# Designing an antibody Fv against a bacterial putative endonuclease

The target is a putative endonuclease from bacteria: MTEYQTYIVRCADGTLYTGIARDVTKRLAVHNAGDGAKYTRARRPVVLVWQSDVTDERTARRTEWYIKRLSRREKDALIDGDARVRAKIDAWLAARP

The starting Fv, with VH and VL each numbered sequentially: VH: EVQLVQSGAEVKKPGASVKVSCKASGYTFTLANMHWVRQAPGQGLEWIGGIFTSRLKIFYRRKFQGRVTMTADTSTSTVYMELSSLRSEDTAVYYCARYRFSSEGMTVYWGQGTLVTVSS VL: DVQVTQSPSSLSASVGDRVTITCRSSQSIPGYYPYGGLSWYLHKPGKAPQLLIYEASRRASGVPDRFSGSGSGTDFTLTISSLQPEDFATYYCQQLTKKSSTFGQGTKVEIK

Predicted complex (target, then binder):
Amino acid sequence: MTEYQTYIVRCADGTLYTGIARDVTKRLAVHNAGDGAKYTRARRPVVLVWQSDVTDERTARRTEWYIKRLSRREKDALIDGDARVRAKIDAWLAARP
Amino acid sequence: EVQLVQSGAEVKKPGASVKVSCKASGYTFTLANMHWVRQAPGQGLEWIGGIFTSRLKIFYRRKFQGRVTMTADTSTSTVYMELSSLRSEDTAVYYCARYRFSSEGMTVYWGQGTLVTVSS
Amino acid sequence: DVQVTQSPSSLSASVGDRVTITCRSSQSIPGYYPYGGLSWYLHKPGKAPQLLIYEASRRASGVPDRFSGSGSGTDFTLTISSLQPEDFATYYCQQLTKKSSTFGQGTKVEIK
């Protein structure tokens, strides 16, 4: 079932928030309405800065987990489309824990 | 220190093809978000096509579909645009542009431009 | 293709004037990244275009605060609060989606 995406938003204070959603556009509206996560509610407006291809929920959650542990420099590279950071994510997903 | 260096000016006859190159340097290279834009004499900016993701999905403006081909060589950090079946109205300065995205925002880097003249 | 129409096509103004340029899109433009933005550029002959505004309202690095952008959906505005001598140029809006881009026709701002 491929209905999920992992995404990154930039918050008003310049910090980044990573999540998953079935509909990223709808999820952004929820964040900006103040009905999203506690972290983003205090830091509105949020702007989408990256999203993954559509995957199943498990893949999206594993992608989210990995992205949350990237340095800020690595997240910026991912946002810019850096092939090396993308390859690290792909390798992580291919390795089963 | 991002630099985009384009190939030199070209003079072509109607019906011919032209291939313009754009070599990127000064950063960790990726082909994503490399675009081609042109400006004909006395006209505005016109988007031709671009590479939109790290998976190198390429899209063209409908007007150019069938006449334009963009390719890339990651080993040399170079993007190419080839325009075929040239007409006099294709005379323009052709620019490559790199849209760099980060959590801090968007920056656009431009090549120096390549004049393509189509004349009989 | 998304159509993007600027208004006016040209205008005459004096140093110090407030200038407003509008941009209308045939389709709603999301106000988010990486491919959902409306940008504004300044362009002078013989030079590469200069990014002024992205994401409809965010000023690019180094751009003076007299430049501001606003709008959402289909209607967008670039405002120059007090025109300076270096601001006489042609201005373009640009939409960028995940699979296309379109520039407006341009607005030439001329000295009165």

Every structure and binding effect described here is a computed prediction rather than a measurement.

## The VH loops around target D76 and G81

How does VH S103→E rate as a change to binding? Very harmful, the prediction says. In the starting design, which is our working design until something beats it, this CDR-H3 serine hydrogen bonds to target R72 and D76 and rests against L16, while its backbone bonds to R10 and D76. Glutamate might seem a good partner for the arginines, but the variant has no reliable bound arrangement. A longer side chain probably does not fit, and its charge may also repel target D76.

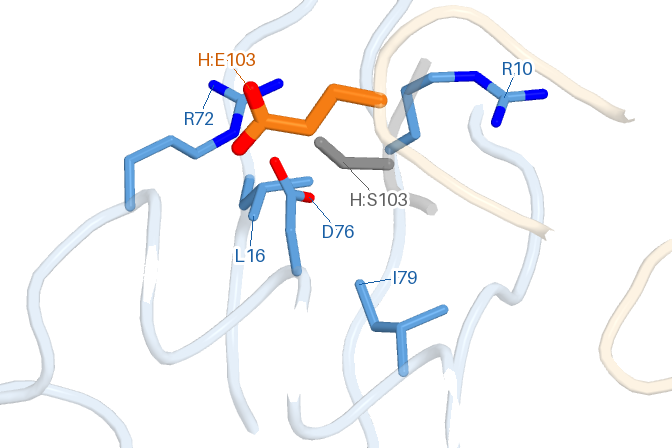
VH S103→E overlaid on the earlier pose, with the old side chain in gray, the new one in orange, and target R10, L16, R72, D76 and I79 in blue. Here and below, any dashes link polar atoms that lie close in one sampled model; the description keeps to bonds found in a majority of the models.

Is the VH T30→N variant better, worse or the same as the working design? Worse, by prediction. The CDR-H1 threonine hydrogen bonds to the backbone of G81, in a target loop. Asparagine can form such bonds too, but its different reach and shape may suit the spot less well. The variant's placement is too uncertain to confirm that.

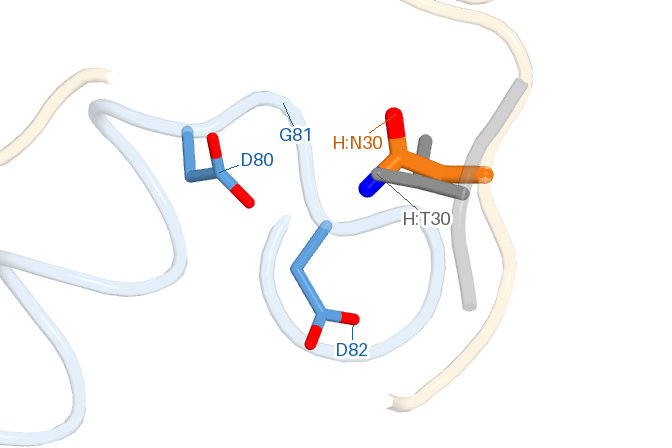
VH T30→N beside target D80, G81 and D82.

After VH S103→N and VL Y33→W, how well does the Fv bind? Far less well than before, according to the prediction. Asparagine adds bulk at the serine's closely surrounded site. Tryptophan enlarges a CDR-L1 tyrosine that lies against target V49 and pairs backbone to backbone with L48. Either change could explain why no convincing complex emerges.

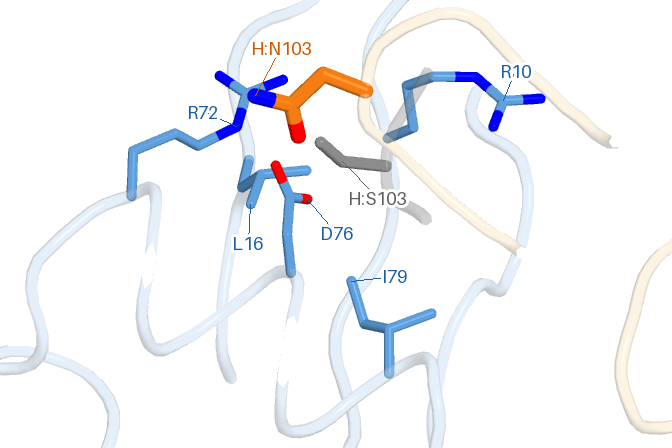
VH S103→N overlaid on the earlier pose, among target R10, L16, R72, D76 and I79.

Briefly, what does VH S103→K do to binding? It is predicted to impair it severely. Lysine could in principle pair with target D76, but it would also bring positive charge toward R10 and R72, and the Fv finds no clear position. Since both charges fare badly here, the simplest inference is that the site needs serine's small size and short-range hydrogen bonds.

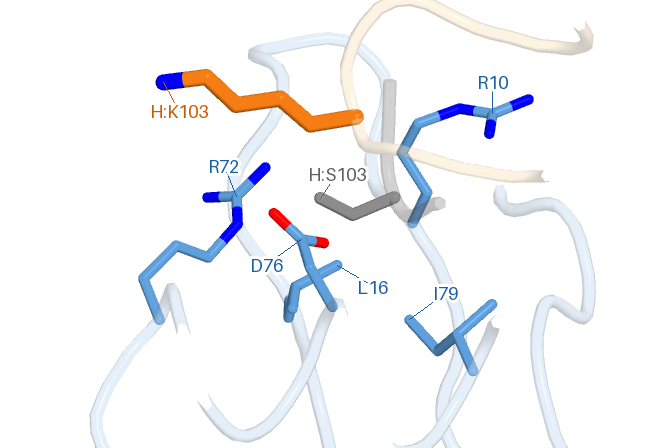
VH S103→K overlaid on the earlier pose, among target R10, L16, R72, D76 and I79.

## The VL loops and the target's strands

Are VH E104→D and VL Y32→R together a gain, a loss or a wash? A large predicted loss. VL Y32 lies against target L28 and L48, and a charged arginine is probably a poor substitute for a ring beside leucines. VH E104 only grazes target R10 and R72, and aspartate shortens its reach. With no dependable structure for the variant, the two effects cannot be separated.

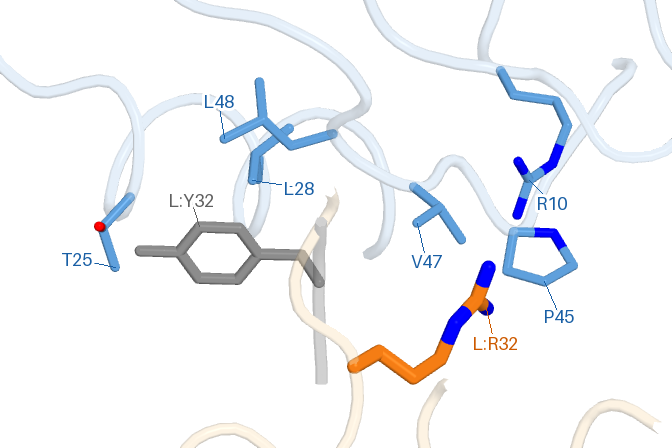
VL Y32→R overlaid on the earlier pose, near target residues including L28, V47 and L48.

How does the pair VL P34→E and VL E55→M rate? Most likely very harmful, going by the prediction. In the working design, the proline touches target V49 and the glutamate forms a salt bridge with target R10. One change puts a flexible, charged residue beside a nonpolar one, and the other removes a charge pair. Both are plausible costs, though the new contacts cannot be placed.

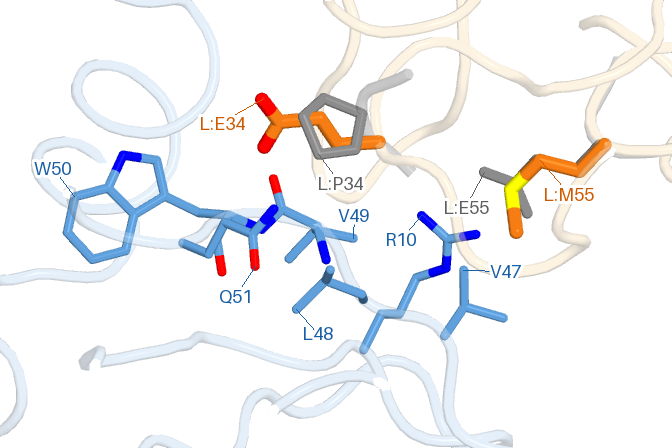
VL P34→E and VL E55→M overlaid on the earlier pose, with target R10 and V47 through Q51.

## Charged edges and the patch around target D80

Is a variant with VH R55→M and VL R58→S better, worse or the same? Much worse in predicted binding. Each arginine sits near a like charge, VH R55 by target R86 and VL R58 by target R10, so removing them could ease repulsion. However, VH R55 also forms a salt bridge with target D53. The variant has no settled binding mode, so whatever the arginines provide seems to outweigh any relief from these replacements.

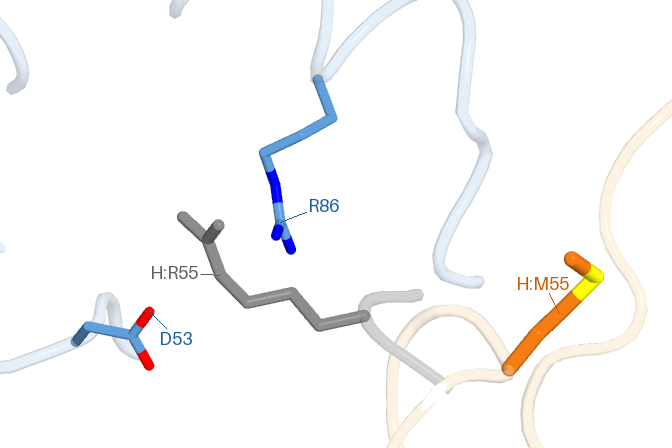
VH R55→M overlaid on the earlier pose, near target D53 and R86.

After VH S54→T and VH S103→N, how well does the Fv bind? It is expected to bind far less well. VH S54 nestles against target G81 and hydrogen bonds to R86, and threonine's extra methyl group could crowd that contact. Asparagine at VH 103 is again part of a variant that cannot be placed reliably. That fits a need for a small residue there, although asparagine has not been tried alone.

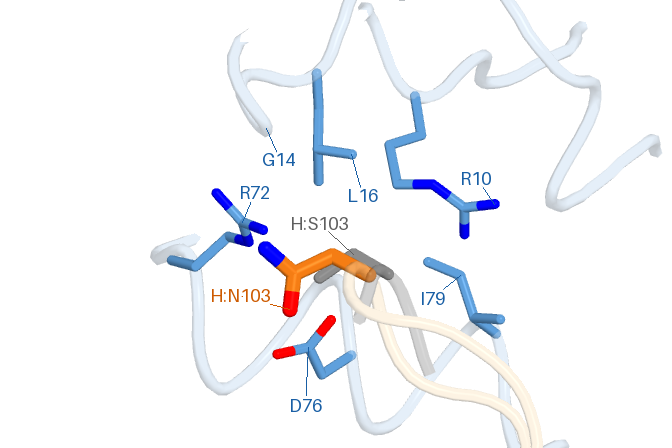
VH S103→N overlaid on the earlier pose, with target R10, G14, L16, R72, D76 and I79.

In short, what do VH F101→W and VH S102→G do to binding? They sharply impair it in the prediction. The phenylalanine presses against target I79 while its backbone hydrogen bonds to D80, and the serine leans on target D76. The new arrangement is uncertain, but tryptophan may be too large for this helical surface, and glycine may loosen CDR-H3.

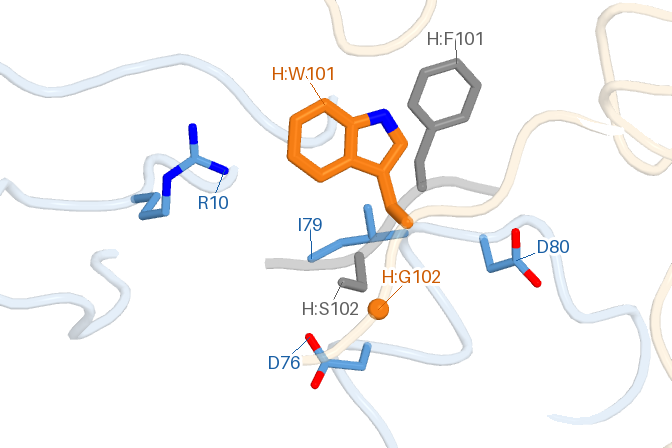
VH F101→W and VH S102→G overlaid on the earlier pose, with target R10, D76, I79 and D80.

Does the VH N33→H variant hold onto the target as well as before? No, its predicted hold is far weaker. The asparagine only brushes target D80, yet the histidine variant yields no trustworthy complex. So faint a contact does not explain so large a loss. Perhaps the ring disturbs the neighbouring loops.

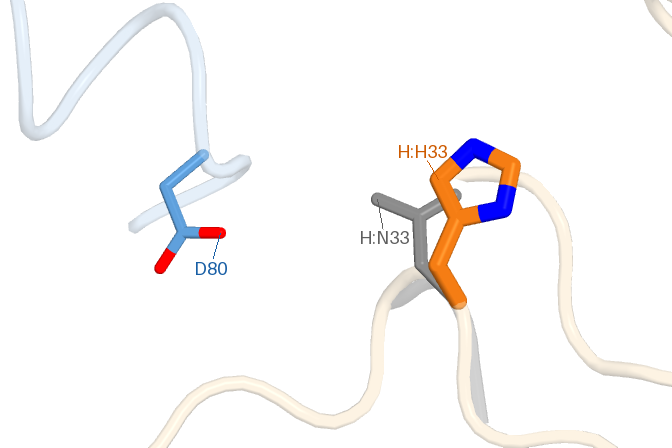
VH N33→H overlaid on the earlier pose, beside target D80.

## CDR-L1 and CDR-H3, near target L48 and I79

What about VL G31→T: does the Fv hold on as well as before? Yes, about as well, by prediction. The glycine makes only glancing contact with target V47, and threonine finds no lasting partner. The backbone hydrogen bond between VL Y33 and target L48 disappears with little apparent cost. With no clear gain, the working design keeps its glycine.

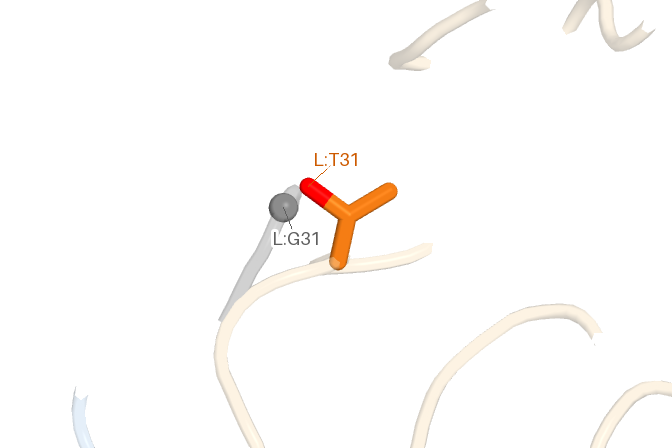
VL G31→T, with no target residue close enough to draw.

A quick check on VL Y32→F: gain, loss or wash? A predicted gain, and the change enters the working design. Tyrosine lies against target L28 and L48, whereas phenylalanine lies against L48 and Q51. Dropping the hydroxyl while keeping the ring may let it settle more comfortably along the target's strand. The design improves despite losing both the VL Y33 backbone bond to target L48 and the VL E55 salt bridge to target R10, which suggests that neither is essential.

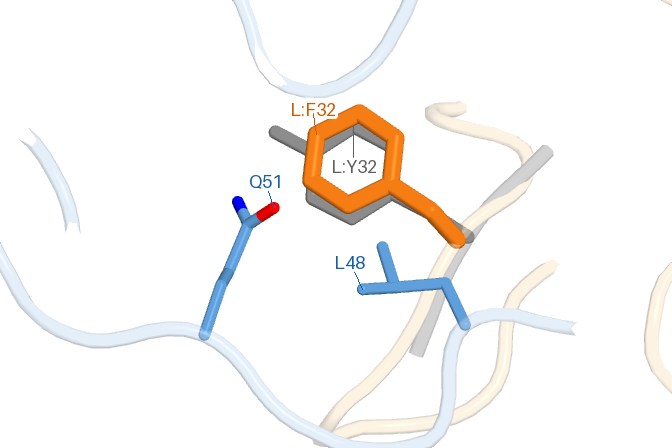
VL Y32→F with target L48 and Q51, the old binder overlaid on the new pose.

How do VL P34→I and VL S100→T rate as a pair? Very harmful to predicted binding. In the updated working design, the proline rests against target Q51, while the CDR-L3 serine has no regular contact with the target. The variant lacks a clear bound position. Its contact makes the proline the likelier suspect, but this trial alone cannot assign the blame.

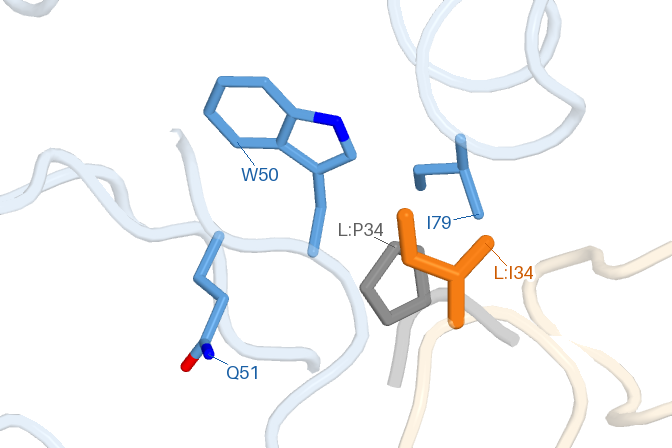
VL P34→I overlaid on the earlier pose, near target W50, Q51 and I79.

Is the Fv better, worse or the same with VH R98→K and VH F101→K? Far worse, as computed. VH R98 forms a salt bridge with target D80, and lysine keeps the charge but loses arginine's broad, flat bonding group. At VH 101, lysine replaces the ring against target I79 with a charged chain. Either could undermine this patch, and the variant gives no dependable structure to distinguish them.

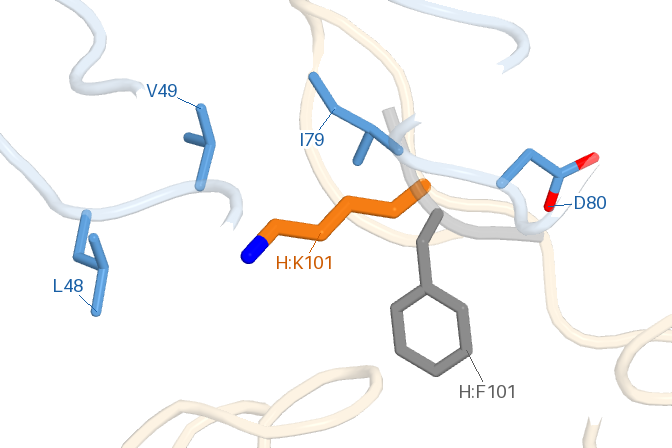
VH F101→K overlaid on the earlier pose, with target L48, V49, I79 and D80.

After VL P34→I alone, how well does the Fv bind? Far less well than the working design, the prediction says. This change is therefore damaging without any help from VL S100→T. Isoleucine is nonpolar like the proline it replaces beside target Q51, yet the Fv can no longer be placed with confidence. Proline's constrained backbone probably shapes CDR-L1, which would also fit the poor result of the earlier pair containing VL P34→E.

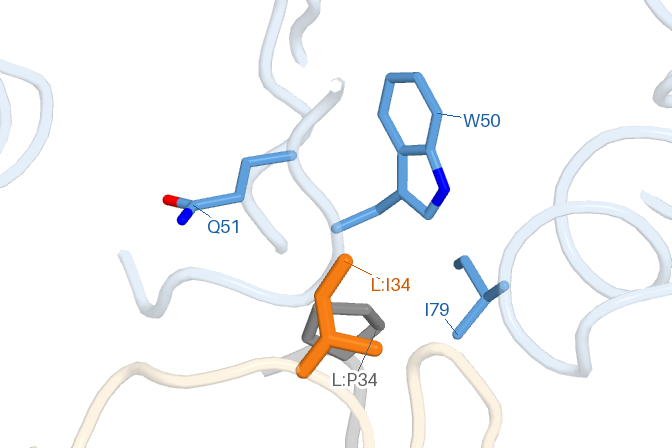
VL P34→I alone, overlaid on the earlier pose beside target W50, Q51 and I79.

## CDR-H1 and CDR-H2, along target D80 to R86

Briefly, what do VH A32→P and VH R55→D do to binding? They are predicted to improve it, and both join the working design. Alanine only skims target D80 and G81, whereas proline sits against them and may stiffen CDR-H1. Going into this trial, VH R55 forms a salt bridge with target D90 but also presses against the like-charged R86. The shorter aspartate gives up both and rests on target A83.

Nearby, VH S54 gains a hydrogen bond to the backbone of target A83, while VH T30 loses contact with target D82. Closer packing and less repulsion are both reasonable explanations, but neither change is tested alone. Removing this arginine is no guarantee of a gain, since the earlier pair containing VH R55→M fares badly.

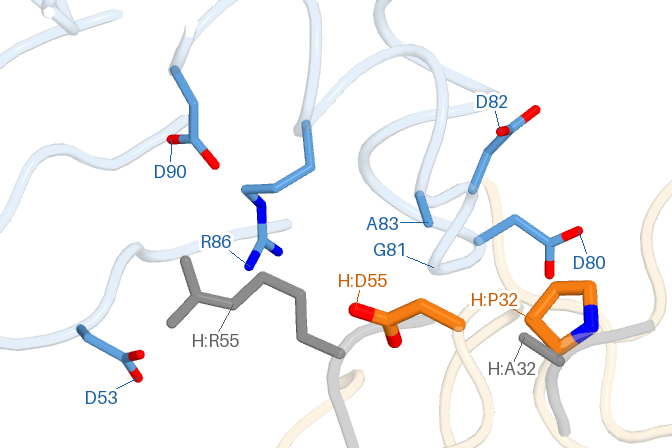
VH A32→P and VH R55→D, with target residues including D80, G81, A83, R86 and D90.

Does the VH T28→S variant still hold onto the target as well as before? Yes, and it is predicted to hold on better, so the change is kept. VH T28 touches and hydrogen bonds to target R84 in the starting design, but it has no consistent target contact in the working design. The serine has none either, so direct contacts do not explain the gain.

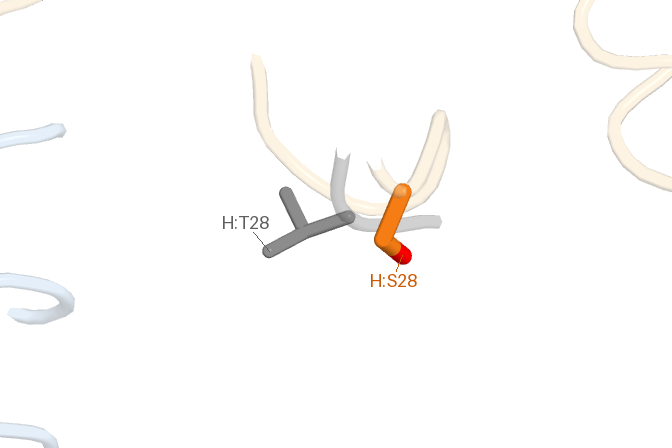
VH T28→S, with no target residue near enough to be shown.

## The whole interface

The best design carries VL Y32→F, VH A32→P, VH R55→D and VH T28→S. Its predicted binding is far better than that of the starting design, and its interface is modelled with moderate confidence.

Its sequence is: VH: EVQLVQSGAEVKKPGASVKVSCKASGYSFTLPNMHWVRQAPGQGLEWIGGIFTSDLKIFYRRKFQGRVTMTADTSTSTVYMELSSLRSEDTAVYYCARYRFSSEGMTVYWGQGTLVTVSS VL: DVQVTQSPSSLSASVGDRVTITCRSSQSIPGFYPYGGLSWYLHKPGKAPQLLIYEASRRASGVPDRFSGSGSGTDFTLTISSLQPEDFATYYCQQLTKKSSTFGQGTKVEIK

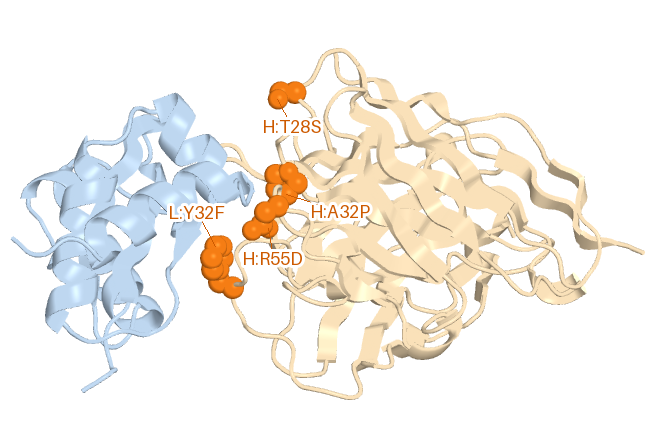
The whole final complex, with the target in pale blue, the binder in pale orange and the side chains that differ from the start as orange spheres.

The predictions favor a binder that keeps CDR-H3 closely fitted to the target's helical surface from R72 to D80. That means an arginine at VH 98 to pair with target D80, a phenylalanine at VH 101 against target I79, and a serine at VH 102 against target D76, although these positions are only changed in pairs. The clearest preference is for a small, hydrogen-bonding serine at VH 103, among target R10, L16, R72 and D76.

Along the target's strand from L48 to Q51, they favor a nonpolar aromatic ring at VL 32, with proline retained at VL 34, probably for loop shape. In the best design, VL R58 also touches target V47 and bonds to the backbone of L48. Salt bridges link VH E104 to target R72 and VL K98 to target D53.

Around target D80 to R84, they favor compact residues. VH P32 and VH D55 supply packing, VH N33 and VH S54 bond to the target's backbone, and VH T30 bonds to target R84. Serine is preferred at VH 28, for reasons the contacts leave open.

The changes to avoid, on these predictions, are long or charged side chains at VH 103, histidine at VH 33, asparagine at VH 30 and loss of the proline at VL 34. More tentatively, they also argue against putting a charge in place of the rings at VH 101 and VL 32.